Researcher: The target is the acyl-coenzyme A thioesterase THEM4, with this sequence: MEYTDIGMCFVCGKRNERGLKLSFEFDREKKSIKTLFRPQEWQQGFGGIVHGGFLAILLDEVMVKLSYEVGIPAVTAEMNLRFKEPARIDRDIIVTGEIIRETKKIIYTKANAKYREGKIVAEAEGKLVKVANS

The starting design is an 86-residue minibinder: SDPPQSRALLQLAAISSIPGYPNAEVRFRRFPADDPDASEALDEVREKYGSVHRWYREGDTIHAVLVMEADGRVYIVEATAERDDQ

The two are predicted to dock like this:
């Protein structure tokens, strides 16, 4: 099966008019990734707080995108998220992901979302199932 | 990312935004629809929640579950949020 990026990914797709269009920085030696999320007012859930769904999507995306960047394409089979505190809409959020370990079929990852100052607002752990390249 | 996954996460991870419930946990699982593990997981959801789409409060905890079926896959999202002690 051939994966073709047609630009419609919600997080990074340039053709998705309703997407976030984020850019990513990779560190291949550390098998890590990060992106900067600048929340917009329409992305709040209640009272100046980022809607948790955007954080959940970003946490998943950094883990999955990292798997593709290191040449081990995979899809998420399970993700566990913990929201540590409400994330404020008026502050920049850094979302990072890293590969923790790898088996023949599975990539285990973790991710977090934090303010620039380092305070963590959400954490995630991922279990990604490798896909076959063709 | 996977559009059905994104839709399911947007719906249930909103639990993190409920006033008075700052600590939330969300579990996302995805199965091929013909995987016996999907059928087993769905049975567990129905037994635990009585439904495949439900939000309810029990004591100091809000519980939520959502099952979506799309494109030959089953998506199960479960969430909890705990009341703030203050």
């Amino acid at each position: 099966m051939e994966y073709t990026d047609i630009g419609m990914c919600f997080v990074c797709g340039k053709r998705n008019e309703r997407g976030l269009k984020l850019s990513f920085e990779f560190d291949r030696e550390k098998k890590s990734i990060k992106t900067l999320f600048r929340p917009q007012e329409w992305q709040q859930g209640f009272g100046g707080i980022v809607h948790g769904g955007f954080l959940a999507i970003l946490l998943d995306e950094v883990m999955v995108k990292l798997s593709y960047e290191v040449g081990i394409p995979a899809v998420t089979a399970e993700m566990n998220l913990r929201f540590k505190e409400p994330a404020r809409i008026d502050r920049d959020i850094i979302v990072t992901g890293e590969i923790i370990r790898e088996t023949k079929k599975i990539i285990y990852t973790k991710a977090n979302a934090k303010y620039r100052e380092g305070k963590i607002v959400a954490e995630a752990e991922g279990k990604l199932v490798k896909v076959a390249n063709s | 990312s996977d559009p059905p996954q994104s839709r399911a996460l947007l719906q249930l991870a909103a639990i993190s935004s409920i006033p008075g419930y700052p600590n939330a946990e969300v579990r996302f699982r995805r199965f091929p629809a013909d995987d016996p593990d999907a059928s087993e997981a769905l049975d567990e959801v129905r037994e635990k929640y009585g439904s495949v789409h439900r939000w309810y409060r029990e004591g100091d905890t809000i519980h939520a579950v959502l099952v979506m079926e799309a494109d030959g896959r089953v998506y199960i999202v479960e969430a909890t949020a705990e009341r703030d002690d203050q």

Where does it sit?

Modeller: Every structure and outcome here is computed, and none is measured. The binder's first helix lies against a target helix spanning Gly52 to Glu61 and reaches the loop carrying Phe46, Val50 and His51. Its first strand, from Ala24 to Arg30, pairs with the target strand running from Val75 to Phe83, with backbone hydrogen bonds to Ala77, Met79, Leu81 and Phe83.

Researcher: I'll call the best design so far the parent, and write substitutions in binder numbering. What happens with F28K+R29H?

Modeller: That mutant comes out far behind in the prediction. In the parent's first strand, Phe28 packs against the target's Thr76 and Met79, while Arg29 rests on the target's Glu78. The mutant has no reliable placement, so its contacts are unknown. Trading an aromatic ring for a charge beside methionine is plausibly costly, but both substitutions could contribute.

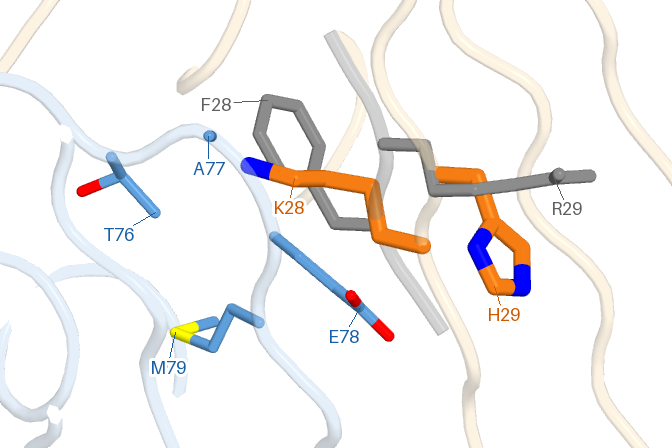
F28K+R29H near the target's Thr76, Ala77, Glu78 and Met79, with old side chains in gray, new ones in orange and target residues in blue. These views use one predicted model apiece and draw its polar contacts as dashes; the text follows the consensus of the predictions, so the two can differ.

Researcher: What about S6A+N23K?

Modeller: It comes out ahead in the prediction and becomes the parent. Ala6, in the first helix, lies against the target's Ile57 as serine did. Lys23, at the start of the strand, only grazes the target's Phe83 and Lys84, like the asparagine before it. The binder's Ser1 also gains a backbone hydrogen bond to the target's Asp60. Alanine favors helices and suits a nonpolar neighbor, which may help, though neither substitution is isolated.

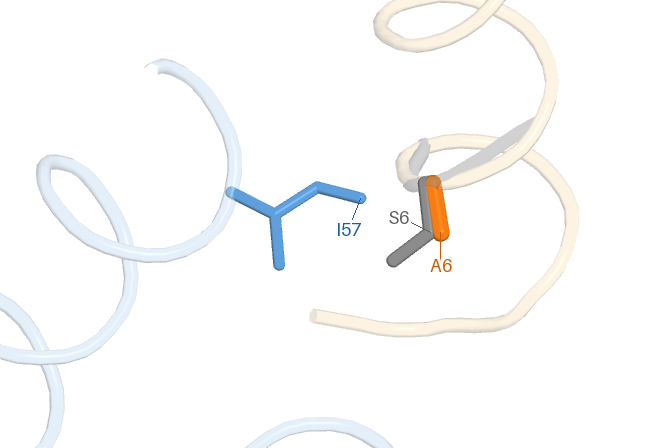
S6A beside the target's Ile57.

Researcher: How does E25T+D71G compare with that new parent?

Modeller: The two come out about level, so the parent stays. Glu25 in the strand lies against the target's Arg82, whereas the shorter threonine merely brushes Leu81 and Arg82. Binder loop position 71 has no lasting target contact either way. The bond from the binder's Ser1 to the target's Asp60 disappears too, so neither it nor the Glu25 packing seems essential.

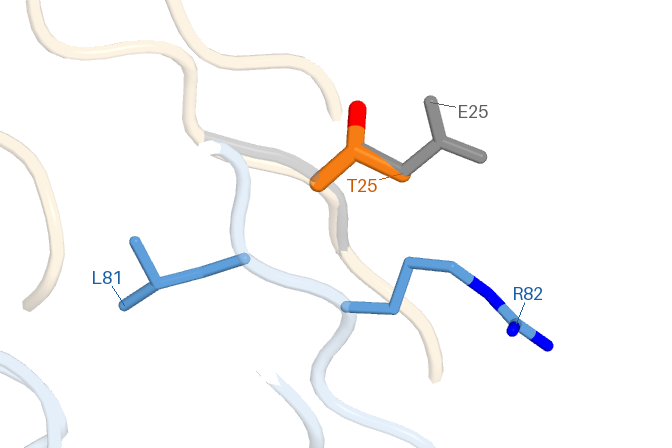
E25T beside the target's Leu81 and Arg82.

Researcher: And S1N+A24W?

Modeller: The prediction puts it far behind. At the binder's tip, Asn1 hydrogen-bonds to the target's Asp60 and adds a backbone bond to Glu61. Trp24 keeps alanine's strand pairing and packing with the target's Phe83. However, the binder's Ala13 shifts from the target's Gly52 and Phe83 to His51, which the binder's Ala14 no longer touches. The bulky indole may be displacing the helix.

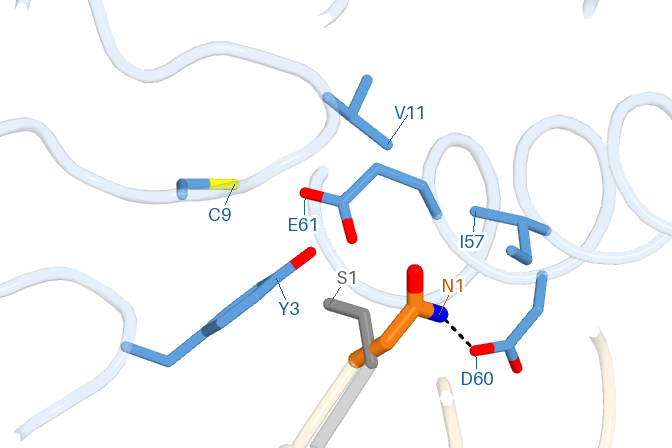
S1N with the target's Tyr3, Cys9, Val11, Ile57, Asp60 and Glu61.

Researcher: What does R27E+R29E do?

Modeller: It comes out far behind, with no dependable predicted arrangement on the target. In the parent, both strand arginines meet the target's Glu78, Arg27 through a salt bridge and Arg29 through packing. Glutamates there would surround an acidic side chain with more negative charge, so repulsion is a reasonable inference.

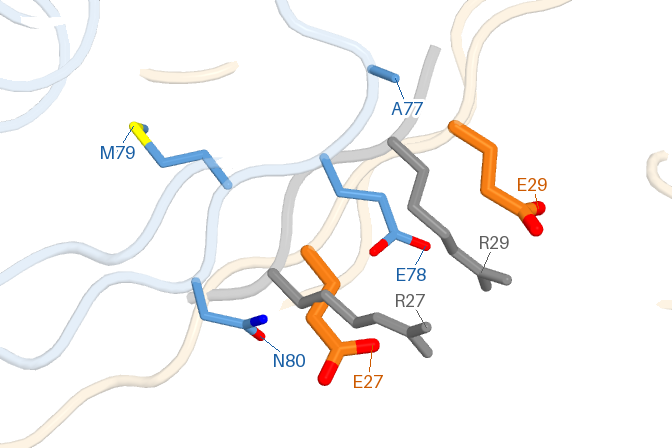
R27E+R29E near the target's Ala77, Glu78, Met79 and Asn80.

Researcher: How does P19A+A24G fare?

Modeller: This mutant falls far behind in the prediction. Ala19, in the loop after the helix, still touches the target's Phe46 as proline did. Gly24 keeps the backbone pairing with the target's Phe83 but has no side chain to pack against it, and the binder's Ala6 loses the target's Ile57. Both substitutions add backbone flexibility, which may loosen the connection between helix and strand.

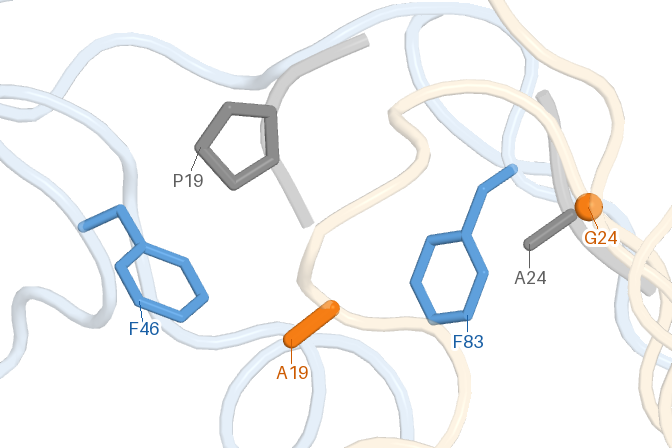
A24G+P19A with the target's Phe46 and Phe83.

Researcher: What about A6S+L9K?

Modeller: It comes out far behind the parent. The binder's Leu9 sits among the target's Ala56, Ile57 and Met79, bridging helix and strand. Lysine keeps Met79 and forms a salt bridge with Asp60, but gives up the other packing. The restored Ser6 hardly reaches the target's Ile57. A new ion pair seems poor compensation for thinning this hydrophobic patch.

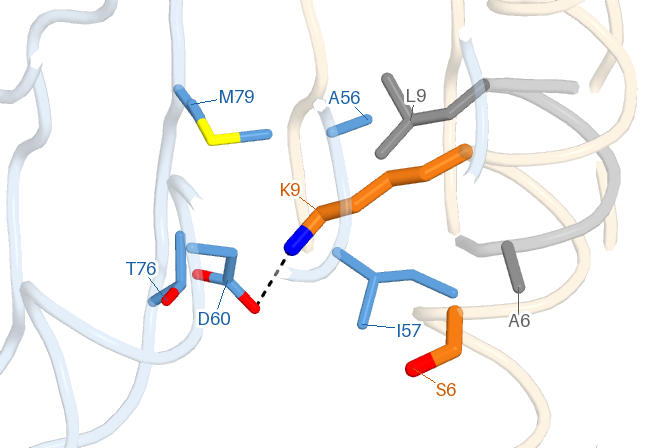
L9K+A6S with the target's Ala56, Ile57, Asp60, Thr76 and Met79.

Researcher: And E25T paired differently, as E25T+R73Y?

Modeller: That pair comes out behind in the prediction. Thr25 again only skims the target's Leu81 and Arg82. Arg73, in the binder's fourth strand, has a faint contact with the target's Met1 that tyrosine lacks, and the binder's Arg30 loses a hydrogen bond to the backbone of the target's Thr76. Since E25T appeared in a level mutant, R73Y is the likelier cause, though its own contacts explain little.

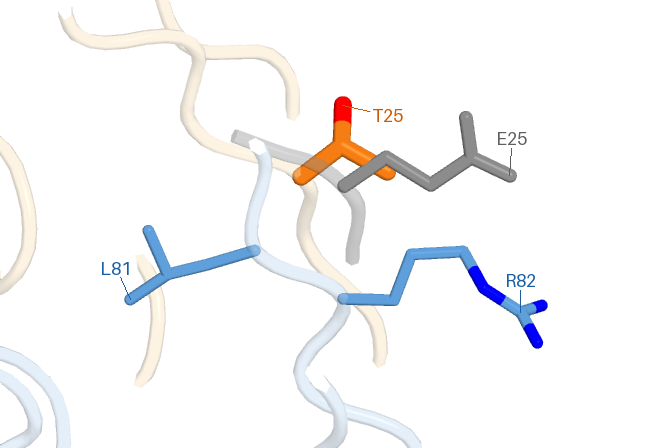
E25T next to the target's Leu81 and Arg82.

Researcher: Where does Q5R+K23R land?

Modeller: Far behind the parent in the prediction. In the helix, Arg5 replaces glutamine's hydrogen bond to the target's Asp60 with a salt bridge, and in the strand Arg23 now packs against the target's Lys84. Meanwhile, the binder's Ala6 leaves the target's Ile57, and its Ser17 loses a hydrogen bond to the backbone of the target's Val50. Accommodating the arginines may unsettle both ends of the helix.

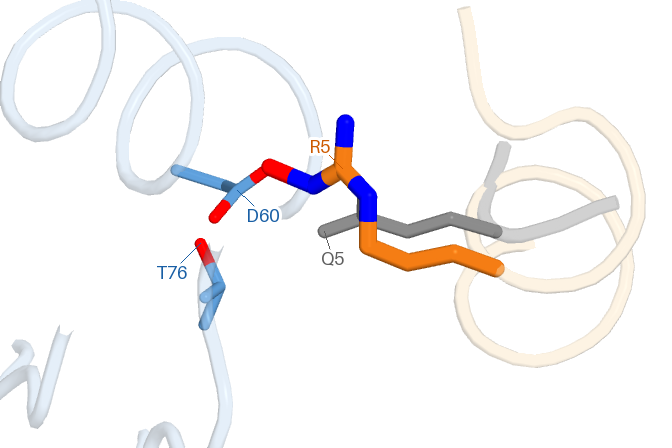
Q5R with the target's Asp60 and Thr76.

Researcher: What is the result for P19E+A24E?

Modeller: It also comes out far behind. Glu19 scarcely reaches the target's Phe46, which the binder's Ser17 now touches. Glu24 retains the pairing and packing with the target's Phe83, but the binder's Ala6 and Ala14 lose the target's Ile57 and His51, respectively. Carboxylates are probably poor replacements for compact nonpolar groups beside these aromatic rings.

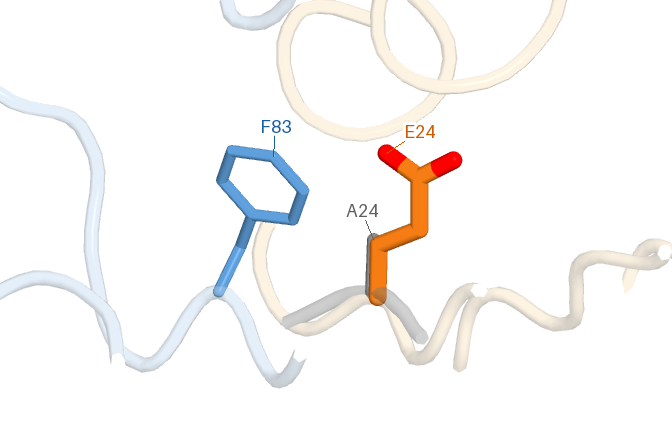
A24E beside the target's Phe83.

Researcher: And E25Q+F28N?

Modeller: The prediction leaves it far behind and cannot place it reliably. In the parent, Glu25 meets the target's Arg82, and Phe28 covers the target's Thr76 and Met79. Position 25 has tolerated losing its charge, while both mutants lacking Phe28 have no settled placement. That points toward the ring, although it is never changed alone.

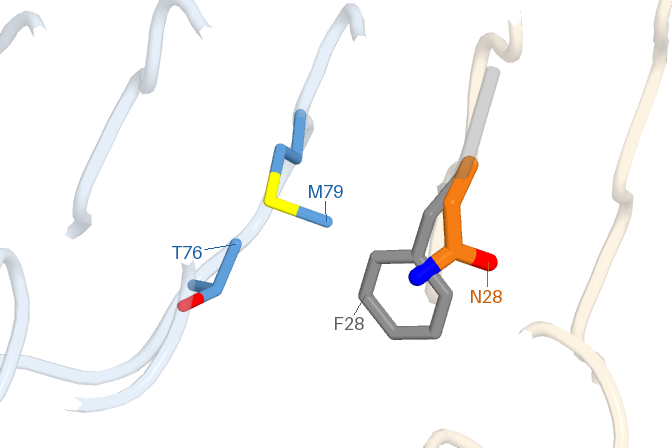
F28N near the target's Thr76 and Met79.

Researcher: How about S16Y+A24L?

Modeller: This one comes out far behind in the prediction. Ser16, late in the helix, packs against the target's Phe83. Tyrosine extends that to Ile49, Gly52, Leu55, Glu85 and Pro86, and hydrogen-bonds to the backbone of Glu85 and Ala87. Leu24 keeps alanine's contacts. Yet the binder's Ala13 loses the target's Phe83, and the bond from the binder's Ser17 to the target's Val50 goes. Crowding around Phe83 may outweigh the added surface.

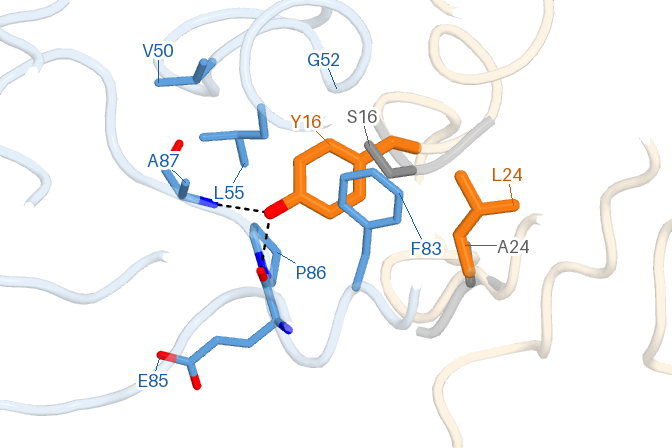
S16Y+A24L with the target's Val50, Gly52, Leu55, Phe83, Glu85, Pro86 and Ala87.

Researcher: What does Q5F+R73F give?

Modeller: A mutant that comes out far behind. Phe5 lies against the target's Asp60 and Thr76 but cannot supply glutamine's hydrogen bond, and Phe73 makes no persistent target contact. The binder's Ala14 and Ser17 also let go of the target's His51 and Val50. Covering a carboxylate with a nonpolar ring is plausibly unfavorable, though the other mutant with an aromatic residue at 73 also trails.

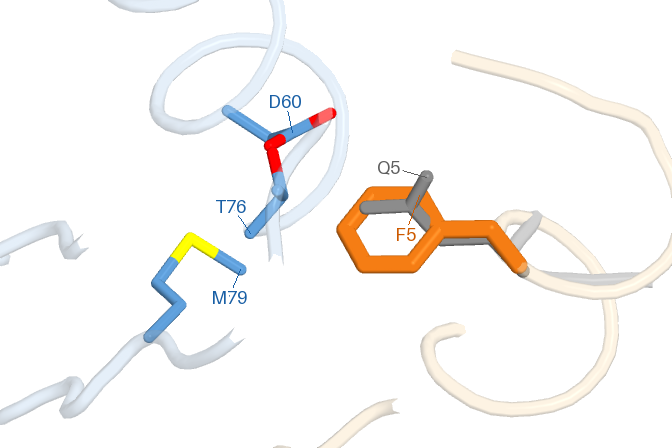
Q5F with the target's Asp60, Thr76 and Met79.

Researcher: And S17A+P22F?

Modeller: In the prediction it ends up far behind. Ala17 touches the target's Phe46, but lacks the hydroxyl that bonds serine to the backbone of the target's Val50. Phe22, in the binder's loop, rests on the target's Pro86 as proline did. The missing polar anchor, the loss of proline's rigidity, or both could be responsible.

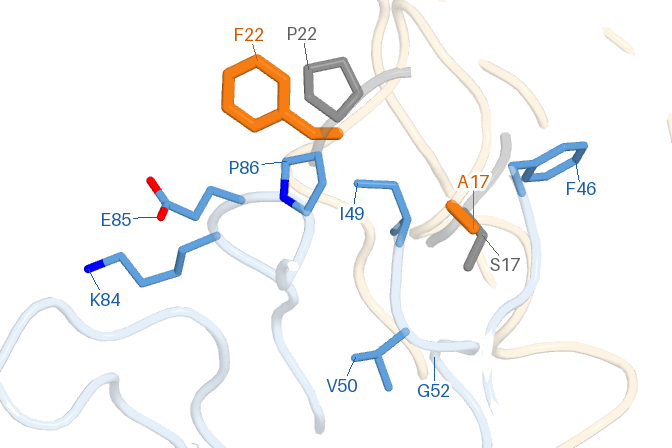
S17A+P22F with the target's Phe46, Ile49, Val50, Gly52, Lys84, Glu85 and Pro86.

Researcher: How does S16N+R30Q compare?

Modeller: It comes out behind, by a more moderate margin. Asn16 keeps the packing against the target's Phe83 and adds hydrogen bonds to the backbone of Val50 and Gly52, while the binder's Ser17 loses its own bond to Val50. Gln30 preserves arginine's hydrogen bonds to the target's Thr76 and Ala77 and adds packing against Thr76. Asn16 may be competing with its neighbor, but the contacts give no clear cause.

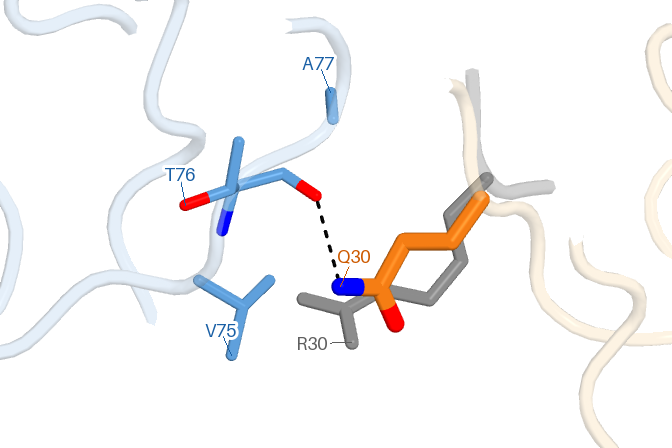
R30Q with the target's Val75, Thr76 and Ala77.

Researcher: What about A6M+R30W?

Modeller: The prediction has it far behind. Met6 contacts the target's Ile57 as alanine did. Trp30 retains the strand's hydrogen bonds to the target's Thr76 and Ala77 and adds packing against Ala77. The binder's Leu9, however, loses the target's Ala56. Extra bulk may shift the helix, although such small contact changes hardly account for so large a drop.

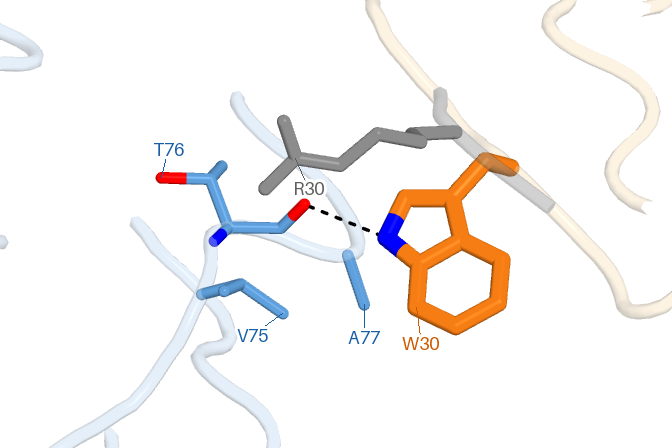
R30W beside the target's Val75, Thr76 and Ala77.

Researcher: And R7E+L10F?

Modeller: That mutant comes out ahead in the prediction and becomes the parent. Both positions are in the binder's first helix. Leu10 in the previous parent packs against the target's Gly53 and Ile57, and phenylalanine keeps those while reaching His51 and Phe54. Position 7 has no sustained target contact as arginine or glutamate. The broader ring plausibly fills this partly aromatic surface better, but an indirect contribution from R7E cannot be excluded.

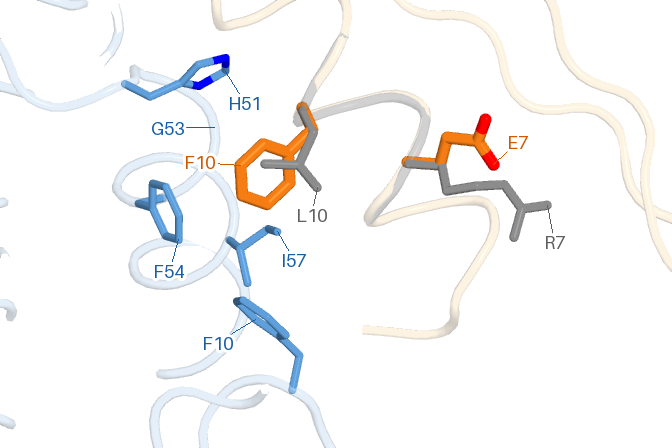
L10F+R7E with the target's Phe10, His51, Gly53, Phe54 and Ile57.

Researcher: Which design is best overall?

Modeller: The one carrying S6A+R7E+L10F+N23K, which comes out far ahead of the starting design and has a confidently predicted interface. Its sequence is: SDPPQAEALFQLAAISSIPGYPKAEVRFRRFPADDPDASEALDEVREKYGSVHRWYREGDTIHAVLVMEADGRVYIVEATAERDDQ

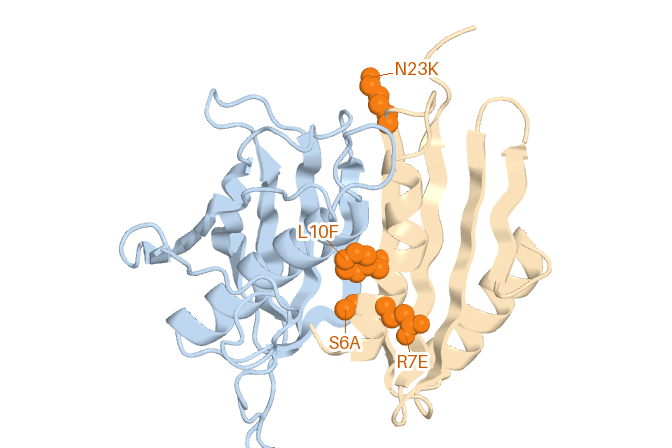
The whole final complex, with the target in pale blue, the binder in pale orange and side chains that differ from the start as orange spheres.

Researcher: So what does this target want from a binder?

Modeller: The predictions favor a strand paired with the target's Ala77 to Phe83, alongside a closely seated helix. Because substitutions come in pairs, the preferences at individual positions are inferences.

On the binder's strand, they favor an aromatic ring at 28 over the target's Met79, arginines at 27 and 29 facing its Glu78, and alanine at 24 against its Phe83. Position 25 appears more forgiving.

On the binder's helix, they favor alanine at 6, leucine at 9 and phenylalanine at 10, covering the target's surface from His51 to Ile57 and across to Met79. Small residues at 13 and 16 fit beside the target's Phe83. Gln5 and Ser17 supply hydrogen bonds to the target's Asp60 and Val50, and the binder's loop prolines at 19 and 22 are best kept.

The predictions disfavor acidic residues facing the target's Glu78, bulk crowded around its Phe83, and charged or polar replacements for the binder's Leu9 and Phe28. An added salt bridge or wider contact tends not to pay when the helix loses its existing hold elsewhere.